Editing a minibinder against a Marinobacterium 2Fe-2S ferredoxin

The target was a 2Fe-2S ferredoxin from Marinobacterium.

Target sequence: MSQNKIVACKTHEVAPGQQKIVQLDRFSVGVFNLGGEFHALLNVCPHKGAALCEGPVCGTAAQTDERDFIYCKENALVRCAWHGWEFDIKSGEFLVDPSIKAKTFPVSVEGEDVVVHL

Starting binder: PNFDVDRIFKRLMQLIDEGKPDELKKLLKEAIRLAKKEDDSPMKSLTLWVLEMALKQAEMGEYESVKSFLKAFLKEINN

Folding the sequences together gives this model.
């Protein structure tokens, strides 16, 4: 069996730092624009099955010394609305335990088309 | 060709309802082994992902999370 390439949307339909939920075949998929790079996640959270990609895109804090935090990544995570689990949009990895992962799909940009490979 | 996602996932959820966590984890491991034998496809890849994430949570004792996750995925694929 081969992967299906499906045009999900146009590049201009998803502003940087935002996502768009699309139906690709029978699957609900979130398409994310991270600073002009496009990424795709299945809209099902591996925790309890919430609509993962409908949650906010957010950054993560990093401690610069023992008492301070700074915001070091902008719009790199999506946070599940049910229980606040945060997943790296590029890798799908759960921030707290990377062995737990959201389902990712390869994405290519072909002209103005964002193409998801199922 | 007899790997039936719906039947297997319903049995997994039944084992959670019956309070049989050792049997649940055993069936999850067997289901992963059987799913790996299927021909490559998007559905095989997604099924393996669901089973592997469910097994990780079952190993952490999060059985109601497993049930909720399995049910959500079944709705996704039967829609």
């Amino acid at each position: 069996m081969s992967q299906n390439k499906i045009v999900a949307c146009k590049t201009h339909e998803v502003a940087p730092g935002q996502q768009k939920i699309v139906q690709l075949d029978r699957f609900s998929v979130g398409v994310f624009n991270l600073g002009g790079e496009f990424h795709a996640l299945l809209n099902v959270c591996p925790h309890k099955g919430a609509a993962l990609c409908e949650g906010p895109v957010c950054g993560t804090a990093a401690q610069t010394d023992e008492r301070d935090f700074i915001y070091c990544k902008e719009n790199a995570l999506v946070r599940c609305a049910w229980h606040g689990w945060e997943f790296d949009i590029k890798s799908g990895e759960f921030l707290v335990d990377p062995s737990i992962k959201a389902k990712t799909f390869p994405v290519s940009v072909e002209g103005e088309d964002v193409v998801v490979h199922l | 060709p007899n790997f039936d996602v719906d039947r297997i996932f319903k049995r997994l959820m039944q084992l959670i309802d019956e309070g049989k966590p050792d049997e649940l984890k055993k069936l999850l491991k067997e289901a992963i082994r059987l799913a790996k034998k299927e021909d490559d496809s998007p559905m095989k890849s997604l099924t393996l992902w669901v089973l592997e994430m469910a097994l990780k949570q079952a190993e952490m004792g999060e059985y109601e999370s497993v049930k909720s996750f399995l049910k959500a995925f079944l709705k996704e694929i039967n829609n």

All structures and binding effects here are model predictions, so experiments might show something different.

1. The first trial made F69Y+A72E in helix 4 of the starting binder, the initial reference. Phe69 had rested against the target's Val44, Cys45, Pro46 and Lys48, and Ala72 against its Gly49. Due to these edits, the predicted interaction was severely undermined. Tyr69 kept only target Pro46, while Glu72 still met Gly49. A hydroxyl or a charge may have been costly to bury here, though the pairing left the blame unassigned.

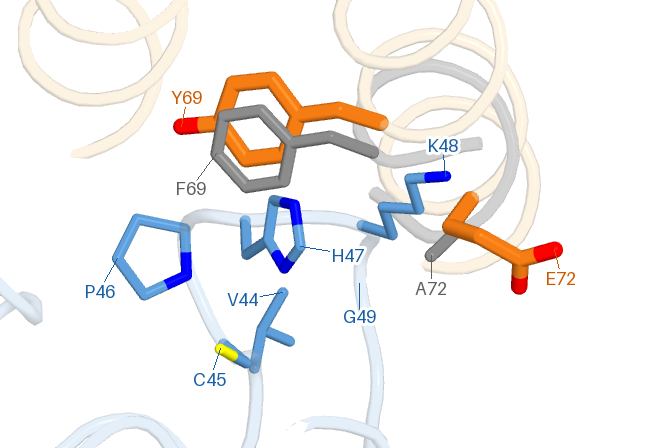
F69Y+A72E near target Val44 through Gly49, with old side chains gray, new ones orange and target residues blue. The close-ups each come from a single predicted structure, whose polar contacts are dashed; the discussion ignores those that don't recur across predictions.

2. D40H+P42L changed the binder's loop residue Asp40, which had grazed target Met1, and Pro42 in helix 3, which had touched target Leu118. Predicted binding with these edits held, and the reference stayed. His40 made no lasting contact, while the new leucine reached target Phe27 as well as Leu118. That extra hydrophobic contact brought no evident benefit.

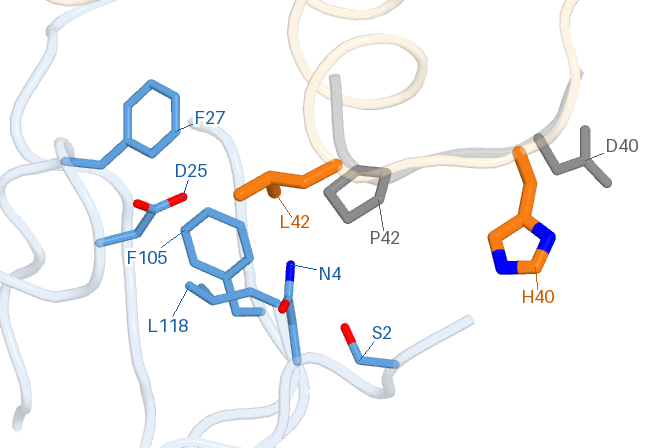
D40H+P42L with target Ser2, Phe27 and Leu118.

3. W49Y+Q57L altered helix 3. Trp49 had lain against target Leu42, Pro46, Ala102 and Lys103 and hydrogen-bonded to the Lys101 backbone; Gln57 had bonded to the backbone of target Pro46 and His47. When these edits went into the binder, computed affinity fell. Tyr49 made backbone hydrogen bonds but lost target Leu42 and Pro46, Leu57 only skimmed the surface, and helix 4 lost contacts with target Lys48. The smaller ring, the missing amide or both could explain the drop.

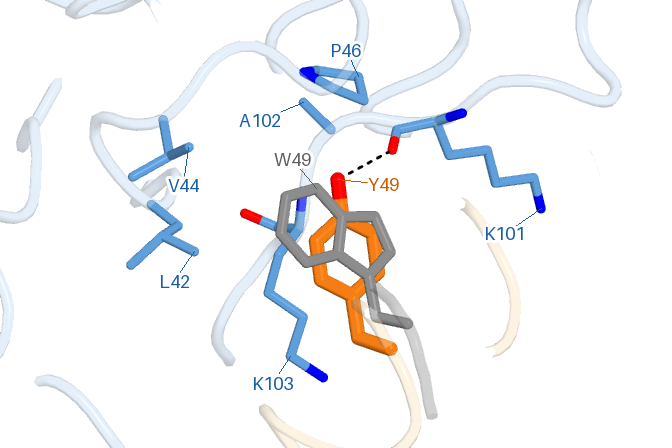
W49Y with target Leu42, Pro46, Lys101 and Lys103.

4. L46I+A72G replaced Leu46 in helix 3, which had touched target Phe27, Lys103 and Phe105, and Ala72, beside target Gly49. Relative to the reference, this variant probably bound better, by prediction, and it became the new reference. Ile46 kept both phenylalanines, Gly72 only brushed Gly49, and the binder's Pro42 and Met43 gained target Asn4 and Arg26, respectively. Different branching at 46 or less bulk at 72 may have let the helices settle more snugly.

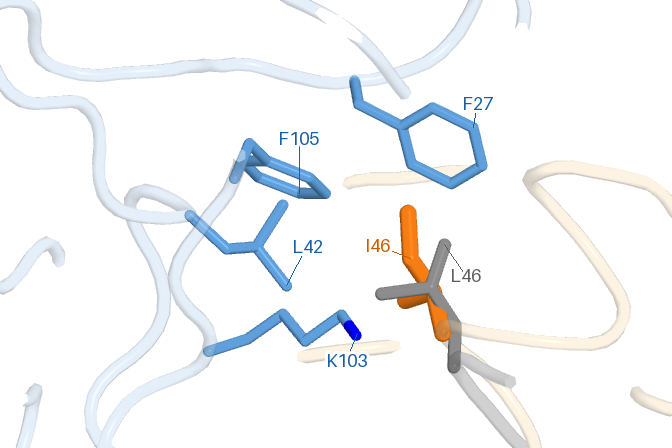
L46I with target Phe27, Lys103 and Phe105.

5. K56I+E76M removed two charges: Lys56 in helix 3, which had met target Ser99, and Glu76 in helix 4, which had met target Ser28 and Val44. In their presence, modelled binding appeared enhanced, and these edits joined L46I+A72G in the reference. Ile56 made only glancing contact, but Met76 nestled against target Phe27, Ser28 and Leu42. A flexible, nonpolar side chain plausibly suited that greasy patch better than a carboxylate, although neither edit was tested alone.

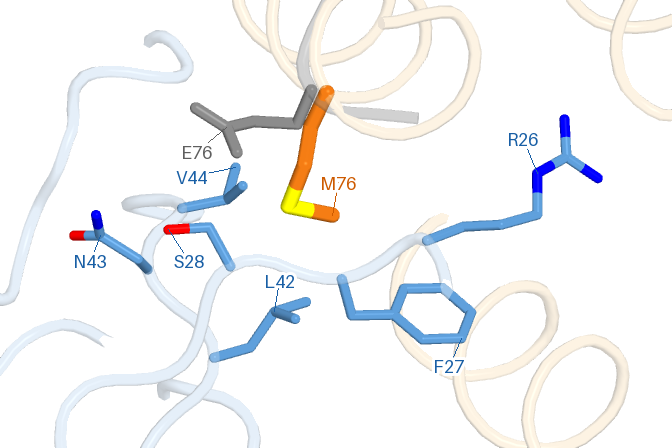
E76M with target Phe27, Ser28, Leu42 and Val44.

6. M43F+W49L changed Met43 in helix 3, next to target Arg26 and Phe27, and Trp49, which had bridged target Leu42 and Pro46 to the Lys101–Lys103 stretch. Scored against the target, the variant showed a large loss in predicted affinity. Phe43 kept the same partners, whereas Leu49 retained only target Lys103. The likelier cause was the loss of tryptophan, since leucine offers neither its broad face nor its hydrogen-bond donor.

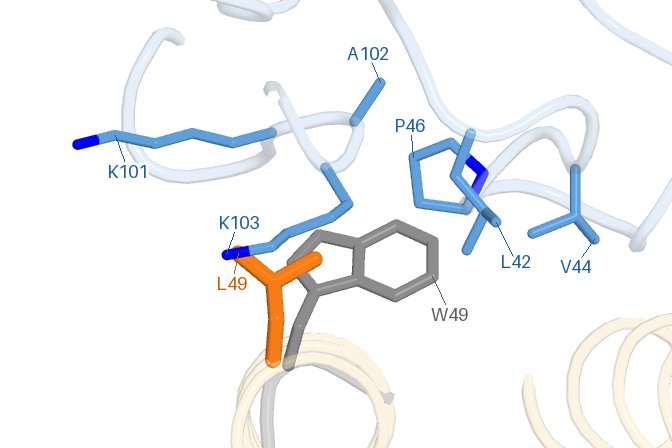
W49L with target Leu42, Pro46, Lys101 and Lys103.

7. P42A+E64Q replaced Pro42, which had touched target Asn4 and Leu118, and Glu64 in helix 4, which had no stable partner. The computed interaction was undisturbed by these edits, and neither was kept. Ala42 held on to target Leu118 but let go of Asn4, suggesting that the proline ring was dispensable.

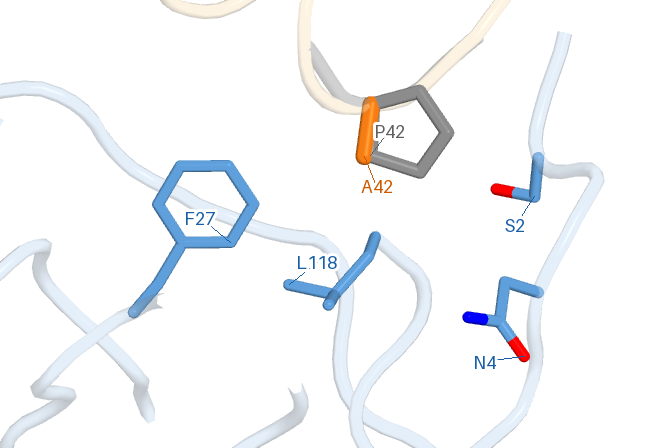
P42A with target Asn4 and Leu118.

8. G72Y+F73W enlarged two neighbors in helix 4, where Gly72 had brushed target Gly49 and Phe73 had leaned on target Phe27. Predicted binding with this pair worsened. Tyr72 reached target Gly49 and Trp82, and Trp73 spread over target Phe27, Leu42 and Val44, but the binder's Met76 lost Phe27. The larger rings may have won their contacts by crowding an existing fit.

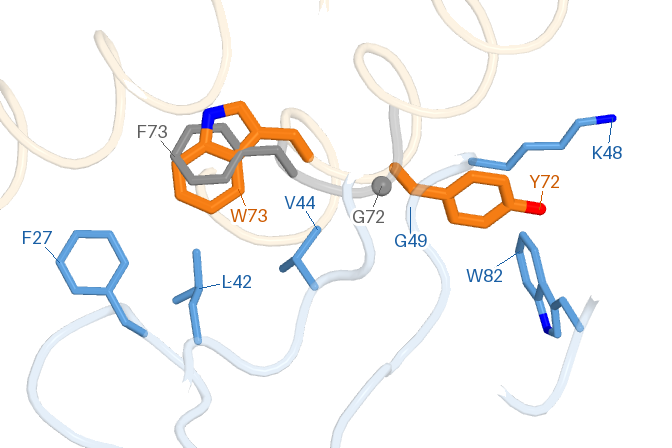
G72Y+F73W with target Phe27, Leu42, Val44, Gly49 and Trp82.

9. S41R+F69D changed the loop residue Ser41, lightly touching target Ser2, and Phe69, which had covered target Val44, Cys45, Pro46 and Lys48. When these edits were put into the binder, expected affinity fell sharply. Arg41 remained peripheral. Asp69 kept target Pro46 and hydrogen-bonded to the Lys48 and Gly49 backbone, while the binder's Ser68 lost its own bond to Lys48. The new bonds probably could not repay the cost of burying a charge where a ring had been.

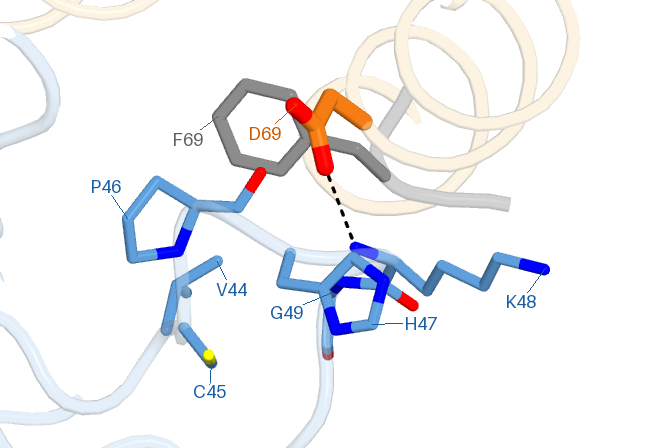
F69D with target Val44 through Gly49.

10. S45D+S68G replaced two hydrogen-bonding serines: Ser45 in helix 3, paired with target Lys103, and Ser68 in helix 4, paired with the target's Lys48 backbone. Relative to the reference, the variant was predicted to bind about the same, and it was set aside. Asp45 formed a salt bridge with Lys103, while Gly68 lost the hydrogen bond and the binder's Phe69 slipped off Lys48. A gain and a loss might have cancelled, or both might have been small.

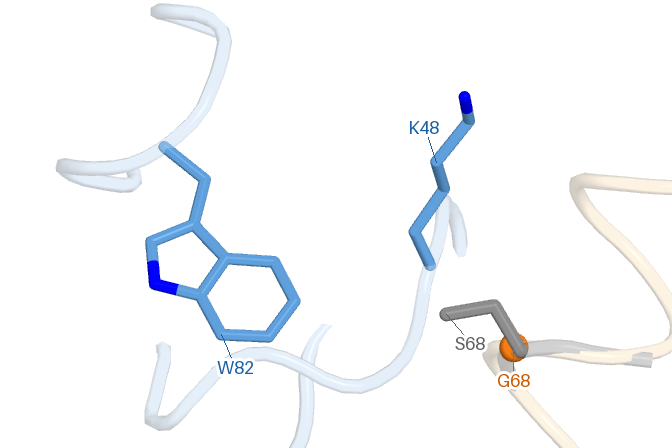
S68G with target Lys48 and Trp82.

11. M53Q+S68G again removed the serine bonded to target Lys48, and changed Met53 in helix 3, which had touched target Pro46, Ile100 and Lys101. In the presence of both edits, modelled binding appeared unaffected, so the reference stood. Gln53 stayed against target Ile100 and Lys101 and bonded to the backbone of Ser99 and Lys101. Glutamine, similar in length to methionine, probably fitted because its amide found partners.

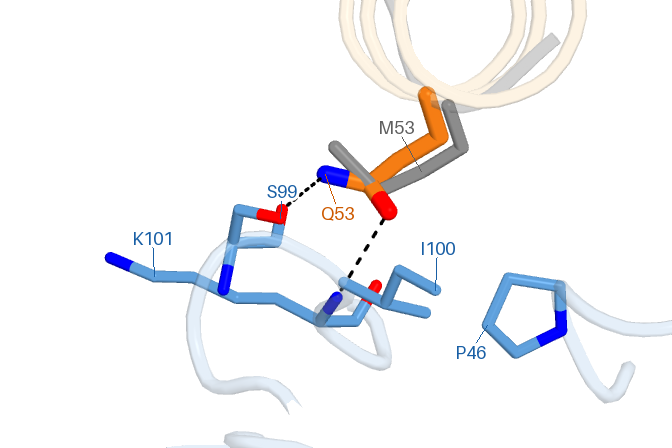
M53Q with target Pro46, Ser99, Ile100 and Lys101.

12. E18Q+S68G paired the same serine edit, beside target Lys48, with one at Glu18 in helix 1, which had no regular target contact. Scored against the target, this variant gave essentially no change in predicted affinity and was not kept. Gln18 stayed uninvolved, Gly68 again lacked the hydrogen bond, and the binder's Ser65 picked up target His47. With the other edit off the interface, this was the clearest sign that Ser68 was optional.

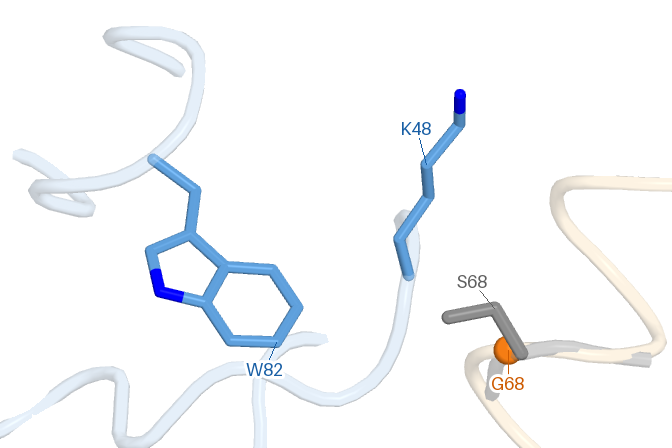
S68G beside target Lys48 and Trp82.

13. D39P+M53Q changed Asp39, a loop residue without a consistent partner, and revisited Met53, against target Pro46, Ile100 and Lys101. The edits left the predicted interaction undisturbed and the reference unchanged. Pro39 stayed off the target, while Gln53 kept all of methionine's partners and repeated its backbone bonds. Position 53 thus seemed to accept either chemistry.

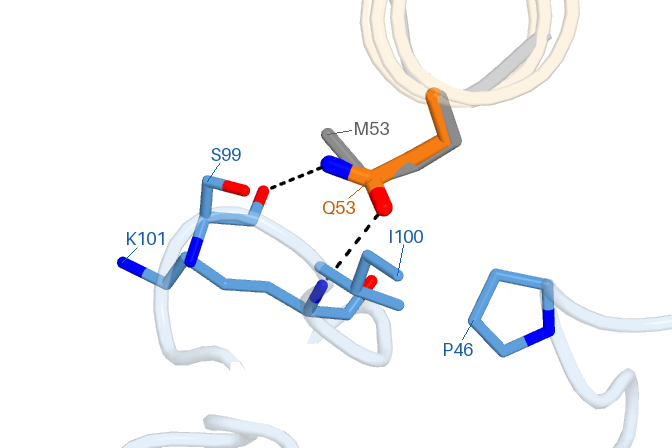
M53Q beside target Pro46 and Ser99 through Lys101.

14. I46F+F73L added a ring to helix 3 and took one from helix 4. Ile46 had touched target Phe27 and Phe105, and Phe73 had shared Phe27. Computed binding with this exchange worsened greatly. Phe46 traded target Phe105 for Leu42, Leu73 moved from target Phe27 to Val44, and the binder's Pro42, Met43 and Met76 all lost contacts. Since both edits were hydrophobic, shape was the likely problem.

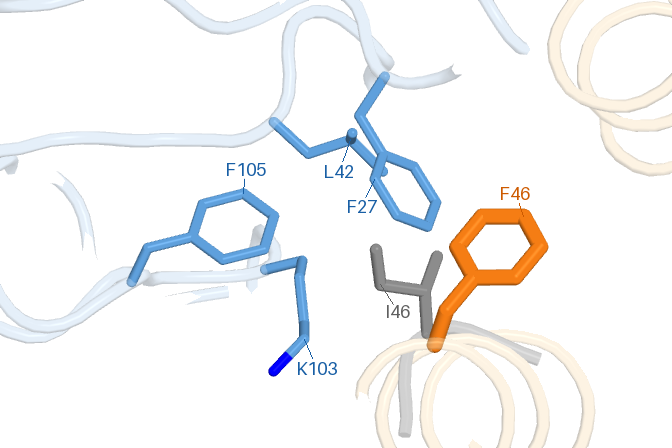
I46F with target Phe27, Leu42 and Phe105.

15. D40E+S41F altered the loop before helix 3, where Asp40 had grazed target Met1 and Ser2, and Ser41 only Ser2. When the binder took these edits, predicted affinity fell. Neither new residue engaged the target. Despite some gains elsewhere, the binder's Pro42 lost target Asn4 and Leu118, and its Met43 lost target Arg26. The original loop may have helped position the start of the helix.

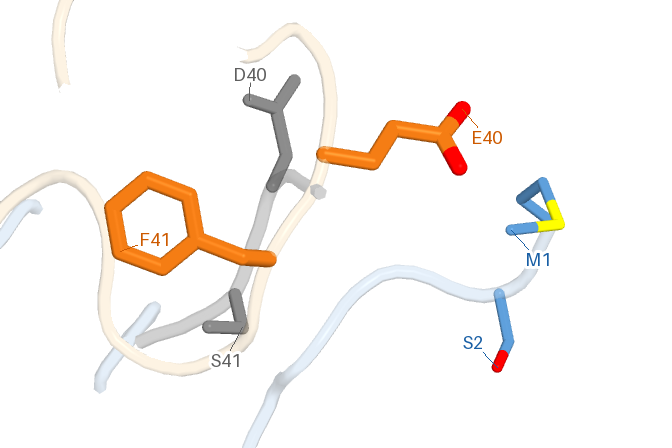
D40E+S41F with target Met1 and Ser2.

16. P42Y+I46E replaced Pro42, against target Asn4 and Leu118, and Ile46, against target Phe27 and Phe105. Relative to the reference, this variant probably bound worse, according to the prediction. Tyr42 left its old partners to hydrogen-bond with target Asp25, while Glu46 remained beside both phenylalanines. A carboxylate among nonpolar rings was likely unfavorable, though the shift at 42 may also have contributed.

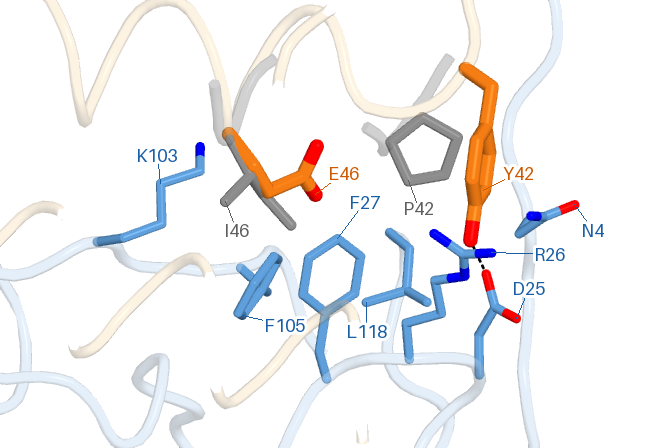
P42Y+I46E with target Asp25, Phe27, Phe105 and Leu118.

17. S68E+F69N changed Ser68, bonded to the target's Lys48 backbone, and Phe69, seated on target Val44, Cys45, Pro46 and Lys48. In the presence of these edits, modelled binding appeared greatly diminished. Glu68 touched Lys48 without a salt bridge. Asn69 hydrogen-bonded along the target backbone from Pro46 to Gly49 but lost Val44 and Cys45. Tyrosine and aspartate had lost those same contacts, suggesting that this loop needed close nonpolar cover more than hydrogen bonds.

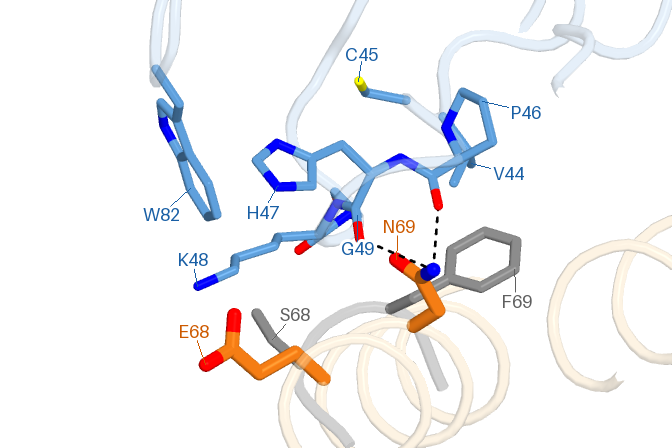
S68E+F69N with target Val44 through Gly49 and Trp82.

The best design overall came from trial 5. It carried L46I+K56I+A72G+E76M and was predicted to bind far better than the starting binder.

Final sequence: PNFDVDRIFKRLMQLIDEGKPDELKKLLKEAIRLAKKEDDSPMKSITLWVLEMALIQAEMGEYESVKSFLKGFLKMINN

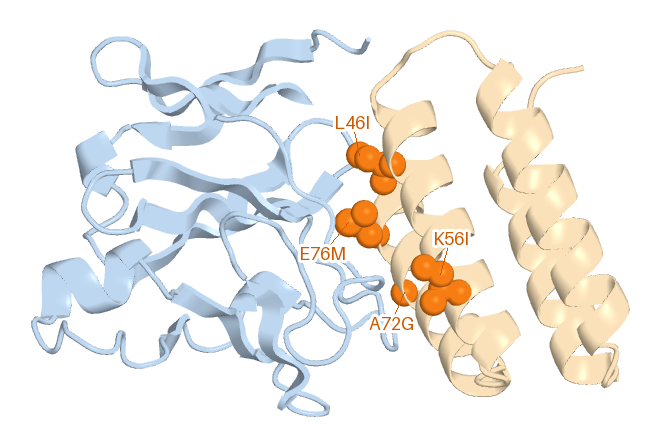
The final complex, with the target pale blue, the binder pale orange and side chains that differ from the start as orange spheres.

For this target, the predictions favor a closely fitted, largely hydrophobic face on binder helices 3 and 4. Its apparent anchors are Phe69, on the target loop around Pro46, and Trp49, which pairs broad contact with a hydrogen bond to the target's Lys101 backbone. Every variant that replaced either fared worse, though always alongside a second edit. Around target Phe27, the favored binder set is a branched Ile46, an aromatic Phe73 and a flexible, nonpolar Met76, supported by Met43 and Ile77. The best design also kept position 72 small and retained Gln57 for its hydrogen bond to the target backbone.

The predictions tolerate alanine or leucine at binder position 42, aspartate at 45, glutamine at 53 and glycine at 68. They argue against polar replacements at 69, a smaller residue at 49, a charge or ring at 46, added bulk at 72 and 73 together, and enlarging both loop residues 40 and 41. Above all, they favor preserving the nonpolar fit over trading it for extra hydrogen bonds.